# Walking a minibinder across a viral metallophosphoesterase

The target is a metallophosphoesterase from Annadreamyvirus, and the binder is a 63-residue minibinder.

Target sequence: MARFFTSDTHFGHERIISLCNRPFSSVGEMNEVMIERWNTVVKPDDVVIHLGDVALGKIAETLPLIGRLNGYKVLVPGNHDRVFSGEKPRIRERFTPEYLKVFQKIQKETVWVSKDDKPYALASHFPYSGDSTGIDRHADKRPLDNGLPLIHGHVHDSWKHNGRMFNVGVDVNNFFPVSEDEIVDWISGL

Starting binder sequence: RALELYRELSPEDQAWVRRIVEAIVGPEWREALGSPNPSDEQFIEYIGAEELERIVAFRARNR

Computed backbone of the complex, before any changes:
């Protein structure tokens, strides 16, 4: 059993292709390539921690695509997920069952990441800092910096590494989930 | 009740359940149990029968 991390897949989100210069000619191609790459490295008994912004567009059509992905899938919600704490309570309640059809677990928005019973990182959709140039609309949702490395998403193609922060977003990881081994190896060089 | 379900699993499935729980549960459950090294039985009782049933059902569907 292996553990993988990813974020910002934006399944079904046509606009993300132009916004992030994704190398796909259509949203259909993007979806199929991301599913293929995920299933190439993630086995059915593996674990994937998805750090949010899973699927956009018409959620009734795009969220079910997650059901095609291998692994025990855990969601750490991002700001575009309908289960995000910033979303209206009625919307969160409506969509929680739909997310649980394709995710085995919905986690808190900041979680400890442990190996051999030792916490070695935090994981969150948001970075500690460095992604805002104006009013920080996410200040109350950011993980509190406790000195640990941070596994995160949200910033798309802005960086792969930044200080103690590791971006697992698909835009800087060739649209593959990132293995825990890669992250641990990176941490060892800090 | 969770322990009865767990003890009826094969040794392979018990090992898989432990790895899943470790992969998805943060350190706060160890703090709640007041032990840095709780037994398998202690953490199975902590996660409860509902969570254990979901984990076991997932493995059965993906064999």
């Amino acid at each position: 059993m292996a553990r993988f991390f990813t974020s910002d897949t934006h399944f079904g989100h046509e606009r993300i292709i132009s916004l992030c210069n994704r190398p796909f000619s259509s949203v259909g191609e993007m979806n199929e390539v991301m599913i293929e790459r995920w299933n190439t490295v993630v086995k059915p008994d593996d674990v994937v921690i998805h750090l949010g912004d899973v699927a956009l567009g018409k959620i009734a059509e795009t969220l079910p695509l997650i059901g095609r992905l291998n692994g025990y899938k855990v969601l750490v919600p991002g700001n575009h997920d309908r289960v995000f704490s910033g979303e209206k309570p009625r919307i969160r309640e409506r969509f929680t069952p739909e997310y649980l059809k394709v995710f085995q677990k919905i986690q808190k928005e900041t979680v400890w990441v442990s190996k051999d019973d030792k916490p070695y990182a935090l994981a969150s959709h948001f970075p500690y800092s460095g992604d805002s140039t104006g009013i920080d609309r996410h200040a109350d949702k950011r993980p509190l910096d406790n000195g640990l490395p941070l596994i995160h998403g949200h910033v798309h193609d802005s960086w792969k590494h930044n200080g103690r922060m590791f971006n697992v977003g698909v835009d800087v990881n060739n649209f593959f989930p990132v293995s825990e081994d890669e992250i641990v190896d990176w941490i060892s060089g800090l | 009740r969770a322990l009865e379900l767990y003890r009826e699993l094969s040794p392979e499935d018990q090992a898989w359940v432990r790895r899943i729980v470790e992969a998805i549960v943060g350190p706060e459950w160890r703090e709640a149990l007041g032990s840095p090294n709780p037994s398998d039985e202690q953490f199975i009782e902590y996660i409860g029968a509902e969570e254990l049933e979901r984990i076991v059902a997932f493995r059965a569907r993906n064999r």

The structures below are computed models, and each verdict on binding is computed from those models too; nothing here was measured.

## 1. P27H

The P27H variant shows better predicted binding than the starting design, which is the first running best. Position 27 is on the binder's helix 3, facing a stretch of the target that runs from Trp112 to Pro119. The original Pro27 makes only slight contact with target Ser114. His27 packs against Trp112, Asp117 and Pro119, and hydrogen-bonds to Ser114. A likely reason is that histidine brings both a flat aromatic ring and polar nitrogens to a patch that offers partners for each. The change is kept, so His27 is part of the new running best.

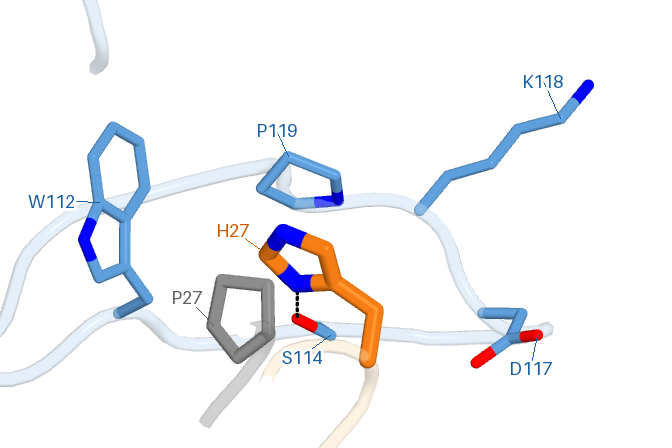
Close-up of P27H, with the old side chain in gray, the new one in orange, and target residues Trp112, Ser114, Asp117, Lys118 and Pro119 in blue. Throughout, dashed lines are the polar contacts of just the one model drawn; a bond that most other predictions lack is treated as absent in the text.

## 2. A23D

Scoring A23D suggests poorer binding to the target. Position 23 is on helix 2 of the binder, beside target strand residues Arg3 and Val47. Ala23 packs on Val47 while its backbone hydrogen-bonds to Arg3. Asp23 gains a salt bridge with Arg3, but the model loses both the backbone hydrogen bond and the contact with Val47. His27 also loses its hydrogen bond to Ser114. The new charge pair apparently doesn't repay these losses, perhaps because a charged group is a poor neighbor for greasy Val47. The running best keeps Ala23.

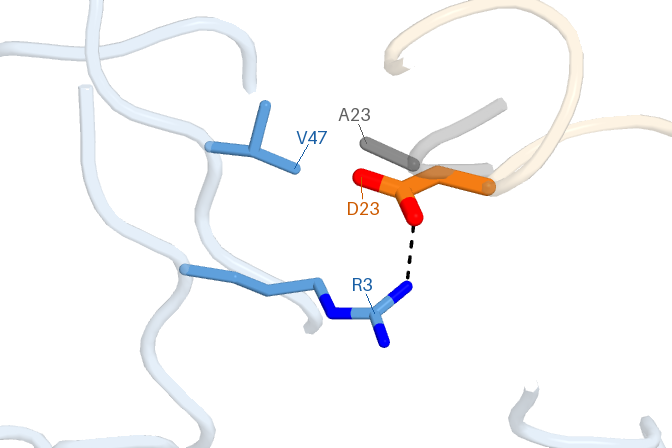
Close-up of A23D beside target residues Arg3 and Val47.

## 3. W16F

With W16F applied, binding to the target is presumably enhanced. This helix 2 position lies near two target loop residues, Met1 and Asp45. Trp16 has only a marginal contact with Asp45, whereas Phe16 packs on both. The smaller aromatic ring probably settles more easily against Met1 while staying hydrophobic. There is a cost in the model: His27 no longer hydrogen-bonds to Ser114 or packs on Asp117. The prediction still favors the change, and Phe16 joins His27 in the running best.

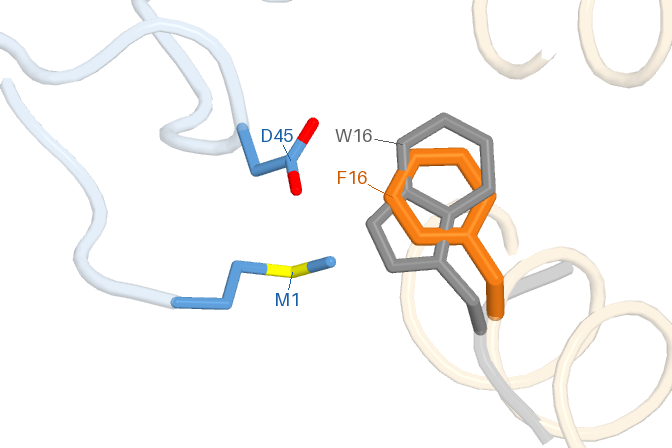
Close-up of W16F beside target residues Met1 and Asp45.

## 4. E22Q

As a variant of the running best, E22Q is predicted to be a weaker binder of the target. Glu22, on helix 2, sits near target Asp117, so two negative charges face each other. Glutamine removes that repulsion, and on charge alone one might expect a gain. Yet Gln22 makes no steady contact with the target, and Phe16 loses its packing on Met1. That second loss may contribute, but the contacts at position 22 itself don't explain the result. Glu22 stays.

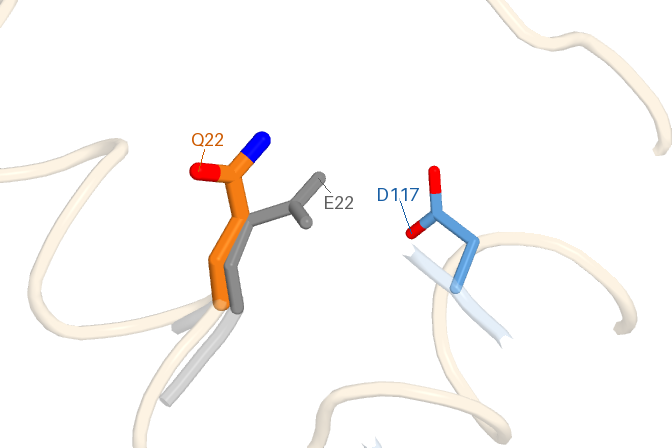
Close-up of E22Q near target residue Asp117.

## 5. V25R

For the V25R variant, we'd expect binding to be stronger than the running best's. Val25, on helix 2, has a slight contact with target Gln107. Arg25 instead ends up near target Lys105, positive beside positive, which is not an attractive pairing. The visible gains are at neighboring positions: the backbone of Ile24 hydrogen-bonds to Gln107, and His27 recovers its hydrogen bond to Ser114 and its packing on Asp117. Ile24 does lose its contact with Tyr72. Any benefit therefore seems to be indirect, since arginine's own contacts don't account for it. Arg25 is carried forward.

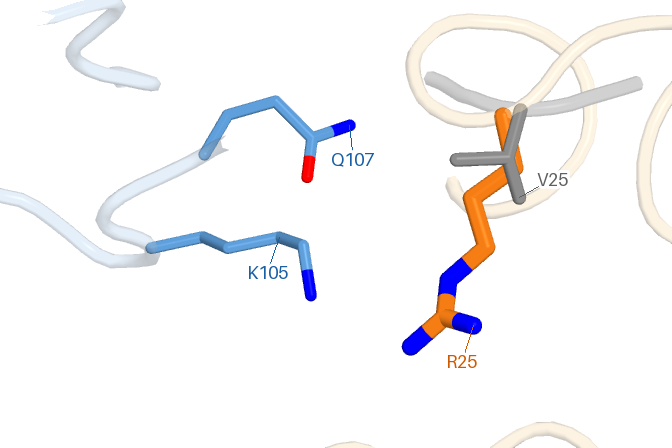
Close-up of V25R near target residues Lys105 and Gln107.

## 6. R30I

The R30I form of the binder is predicted to grip the target just as tightly. Arg30, on helix 3, packs on target Asp117 and forms a salt bridge with it. Ile30 can't form that charge pair, but it still packs on the same residue. The retained packing may offset the lost charge pair, which would suggest that the salt bridge is worth little here. With no predicted advantage, the change is not adopted, and Arg30 remains in the running best.

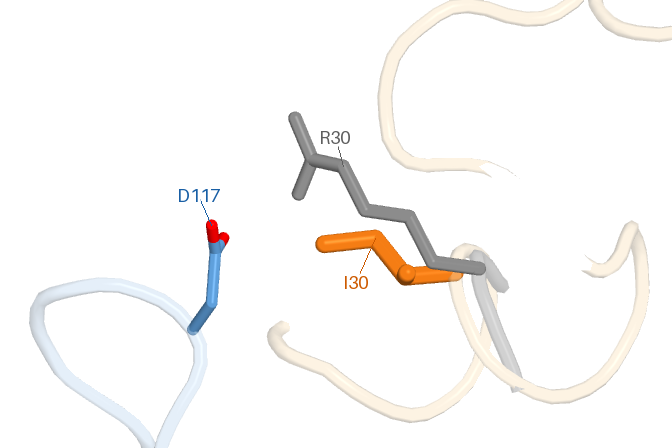
Close-up of R30I beside target residue Asp117.

## 7. A23L

The A23L variant shows essentially unchanged predicted binding. This mutant returns to position 23, where aspartate was tried earlier. Leu23 keeps the backbone hydrogen bond to target Arg3 and the packing on Val47, and its longer side chain also reaches Met1 and packs on Arg3. Unlike aspartate, it is a hydrophobic neighbor for Val47, which may be why nothing is lost. The extra contacts bring no clear predicted gain, though, so the running best still carries Ala23.

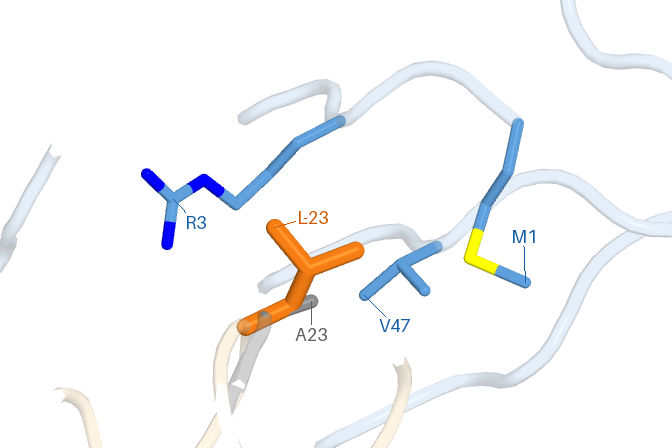
Close-up of A23L beside target residues Met1, Arg3 and Val47.

## 8. R19K

Scoring R19K suggests unchanged binding to the target. Arg19, on helix 2, packs on target Met1, and Lys19 does the same. Both side chains are long and positively charged, so lysine is probably a fair substitute when the job is simply to lie against Met1. Glu22 also moves out of its unfavorable proximity to Asp117, with no visible benefit to the prediction. Arg19 stays.

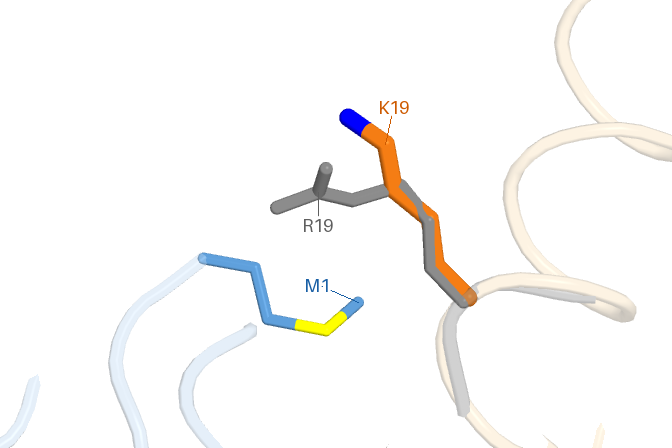
Close-up of R19K beside target residue Met1.

## 9. F58N

With F58N applied, binding to the target is presumably much reduced. Phe58 is on helix 5, where it packs on target residues Gly71, Tyr72 and Gln104. Asn58 still touches Tyr72 and Gln104 but loses Gly71. Elsewhere, Phe16 comes away from Met1, and Arg54 loses a hydrogen bond to the backbone of Phe103. Some contacts appear in exchange, including one between Asn62 and the backbone of Pro44, but they don't make up the difference. The likely cause is the replacement of a large aromatic ring with a small polar group. Phe58 is retained.

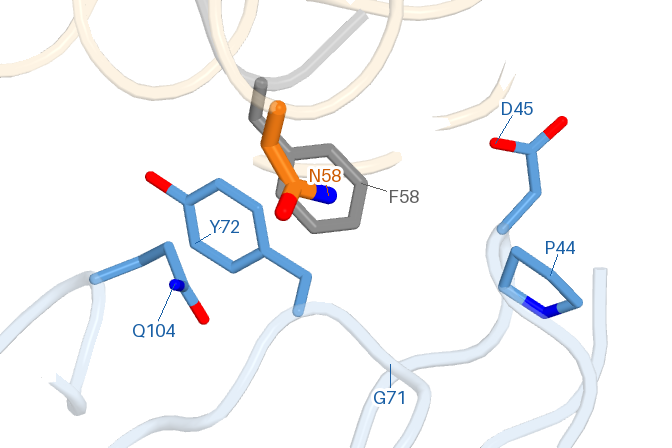
Close-up of F58N among target residues Pro44, Asp45, Gly71, Tyr72 and Gln104.

## 10. H27V

As a variant of the running best, H27V is predicted to be a weaker binder of the target. This mutant tests the histidine introduced at the start of the walk. His27 packs on Trp112, Asp117 and Pro119 and hydrogen-bonds to Ser114; Val27 keeps only the packing on Asp117. Valine is hydrophobic, but it has neither an aromatic ring nor a polar group to offer, which plausibly explains the drop. His27 remains.

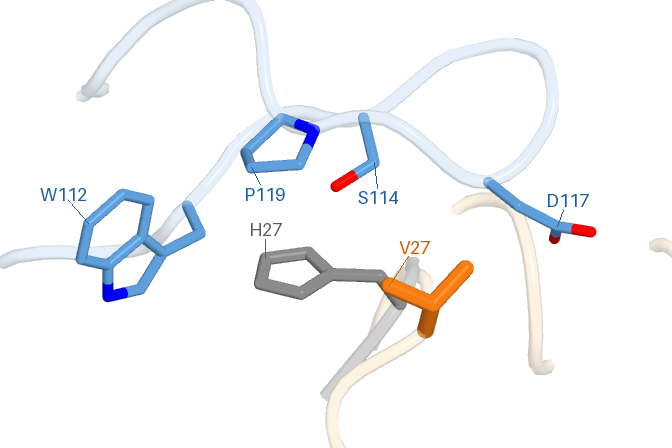
Close-up of H27V among target residues Trp112, Ser114, Asp117 and Pro119.

## 11. F16N

For the F16N variant, we'd expect binding to be weaker than the running best's. Phe16 packs on target Met1 and Asp45, while Asn16 makes no steady contact with the target. Other contacts go as well: Ile20 leaves Met1, His27 leaves Trp112, and Arg59 loses its salt bridge with Asp45. A short polar side chain probably can't replace the hydrophobic surface that phenylalanine lays against Met1. Phe16 stays.

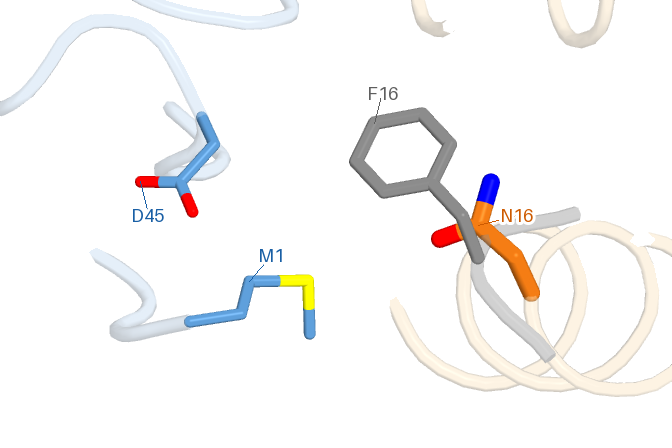
Close-up of F16N near target residues Met1 and Asp45.

## 12. R54L

The R54L form of the binder is predicted to grip the target less tightly. Arg54, on helix 5, packs on target Leu100, and its side chain hydrogen-bonds to the backbone of Leu100, Phe103 and Gln104. Leu54 has only a slight contact with Gln104. Leucine is hydrophobic and can't form hydrogen bonds through its side chain, so the loss of that polar network is the likely reason. Arg54 is kept.

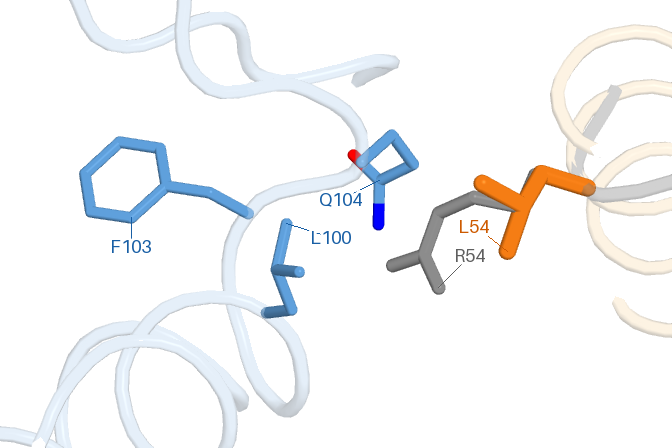
Close-up of R54L near target residues Leu100, Phe103 and Gln104.

## 13. E22V/E28R/R54A

The E22V/E28R/R54A variant shows poorer predicted binding. On helix 2, Val22 removes the like charge near target Asp117 but gains only a slight contact with Arg3. On helix 3, Arg28 packs on Trp112 just as Glu28 did. On helix 5, Ala54 loses arginine's hydrogen bonds to the target backbone and its packing on Leu100. Losing Arg54 is a plausible contributor, given the R54L result, but three changes came together and their effects can't be separated. None is carried forward.

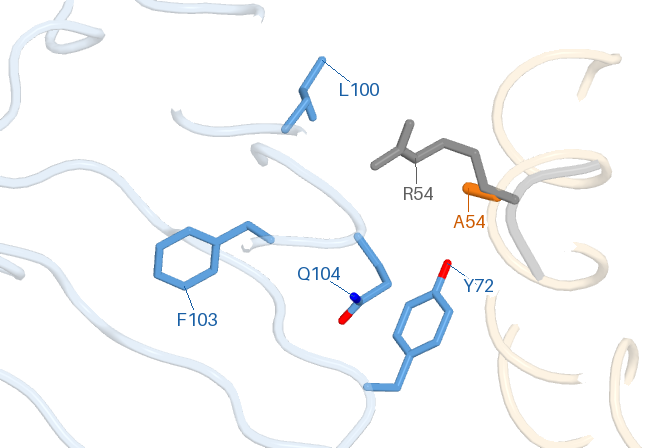
Close-up of R54A near target residues Tyr72, Leu100, Phe103 and Gln104.

## 14. F58W

Scoring F58W suggests poorer binding to the target. Trp58 keeps all of phenylalanine's contacts, with Gly71, Tyr72 and Gln104, and adds Pro44 and Asp45. Meanwhile, Phe16 loses its packing on Asp45. By contacts alone this mutant looks richer, so they don't explain the outcome; the larger ring may simply be too bulky for the site. Phe58 holds its place.

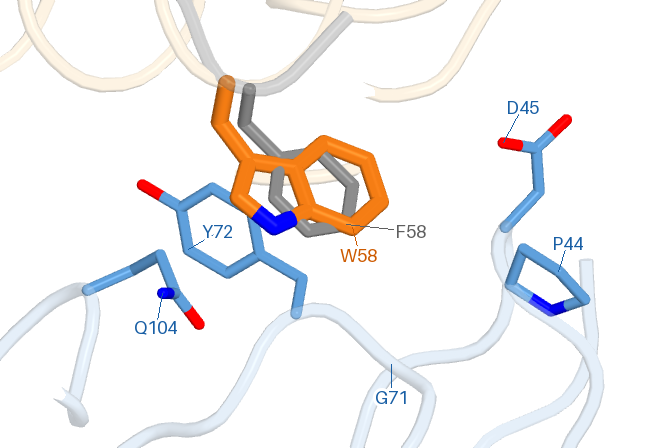
Close-up of F58W among target residues Pro44, Asp45, Gly71, Tyr72 and Gln104.

## 15. A23L/R25H/R30I

With A23L/R25H/R30I applied, binding to the target is presumably enhanced. Leu23 packs on target Met1, Arg3 and Val47 and keeps its backbone hydrogen bond to Arg3. His25 touches Lys105 only slightly, in place of an arginine whose positive charge sat close to that lysine. Ile30 packs on Asp117 without the former salt bridge. Ile24 also gains packing on Gln107. A23L and R30I each looked neutral alone, while R25H has not been tried by itself, so the gain may come from histidine or from the combination. Easing the charge clash at Lys105 is one possible reason. All three changes enter the running best.

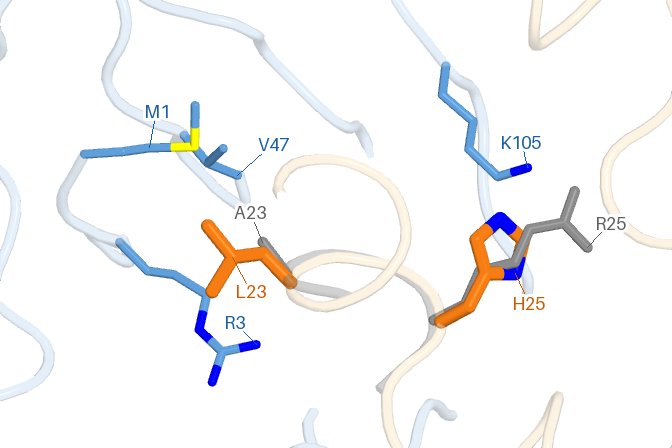
Close-up of A23L and R25H near target residues Met1, Arg3, Val47 and Lys105.

## 16. I24Y/Y46K/N62D

As a variant of the running best, I24Y/Y46K/N62D is predicted to be a much weaker binder of the target. Tyr24, on helix 2, still packs on target Tyr72, Val74 and Lys105 and keeps its backbone hydrogen bond to Gln107, but it no longer packs on Gln107. Position 46, on helix 4, has no steady target contact before or after. On helix 5, Asp62 gives up the slight contacts Asn62 had with Pro44 and Asp45. Arg61 gains a salt bridge with Asp45, while His27 loses its hydrogen bond to Ser114 and Arg54 loses one to the backbone of Leu100. Tyrosine may be too bulky where isoleucine sat, but these contacts don't fully explain so large a drop, and the three changes can't be separated. The running best is unchanged.

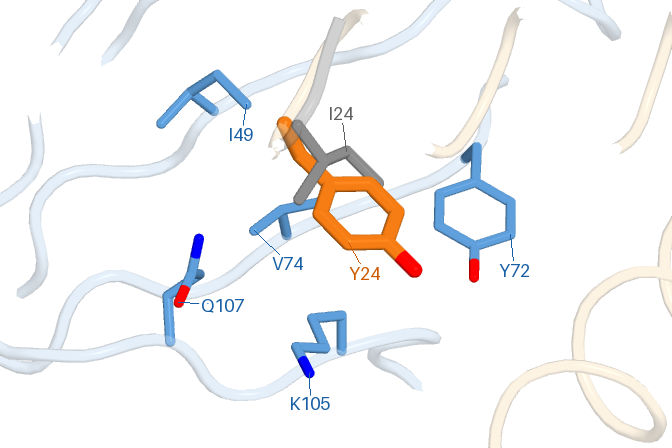
Close-up of I24Y among target residues Ile49, Tyr72, Val74, Lys105 and Gln107.

## The final design

The overall best is the design carrying W16F, A23L, V25H, P27H and R30I, predicted to bind far better than the starting design.

Final binder sequence: RALELYRELSPEDQAFVRRIVELIHGHEWIEALGSPNPSDEQFIEYIGAEELERIVAFRARNR

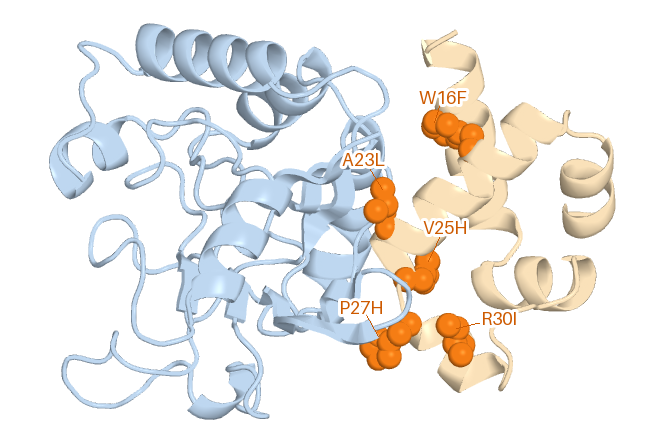
The whole final complex, with the target in pale blue, the binder in pale orange, and the side chains that differ from the start shown as orange spheres.

## What this target wants from a binder

The predictions favor a binder whose helices 2, 3 and 5 each bring a different chemistry. On helix 2, position 16 favors phenylalanine against target Met1 and Asp45; tryptophan and asparagine both fare worse. Position 23 favors a hydrophobic side chain beside Val47: alanine and leucine perform alike when compared directly, while aspartate does worse despite its salt bridge with Arg3. Position 19 accepts either arginine or lysine against Met1.

On helix 3, position 27 favors histidine, which can both pack on Trp112 and hydrogen-bond to Ser114; proline and valine do less. Position 30 tolerates isoleucine in place of arginine, so a salt bridge with Asp117 seems dispensable there.

On helix 5, position 58 favors phenylalanine: asparagine is far worse, and tryptophan is worse even with more contacts. Position 54 favors an arginine that reaches the target backbone around Leu100 to Gln104. Leucine there is worse, and alanine was tried only alongside other changes.

Some lessons stay tentative. Glutamate at position 22 outperforms glutamine even though it sits near Asp117, for reasons the contacts don't show. At position 25, arginine improves on valine, and histidine appears only within a successful combination. Isoleucine at position 24 looks worth keeping, but tyrosine was tested only in company.

What to avoid, then, is putting small polar groups where an aromatic ring packs, placing a charge beside Val47, or assuming that a bigger side chain or an added salt bridge must help.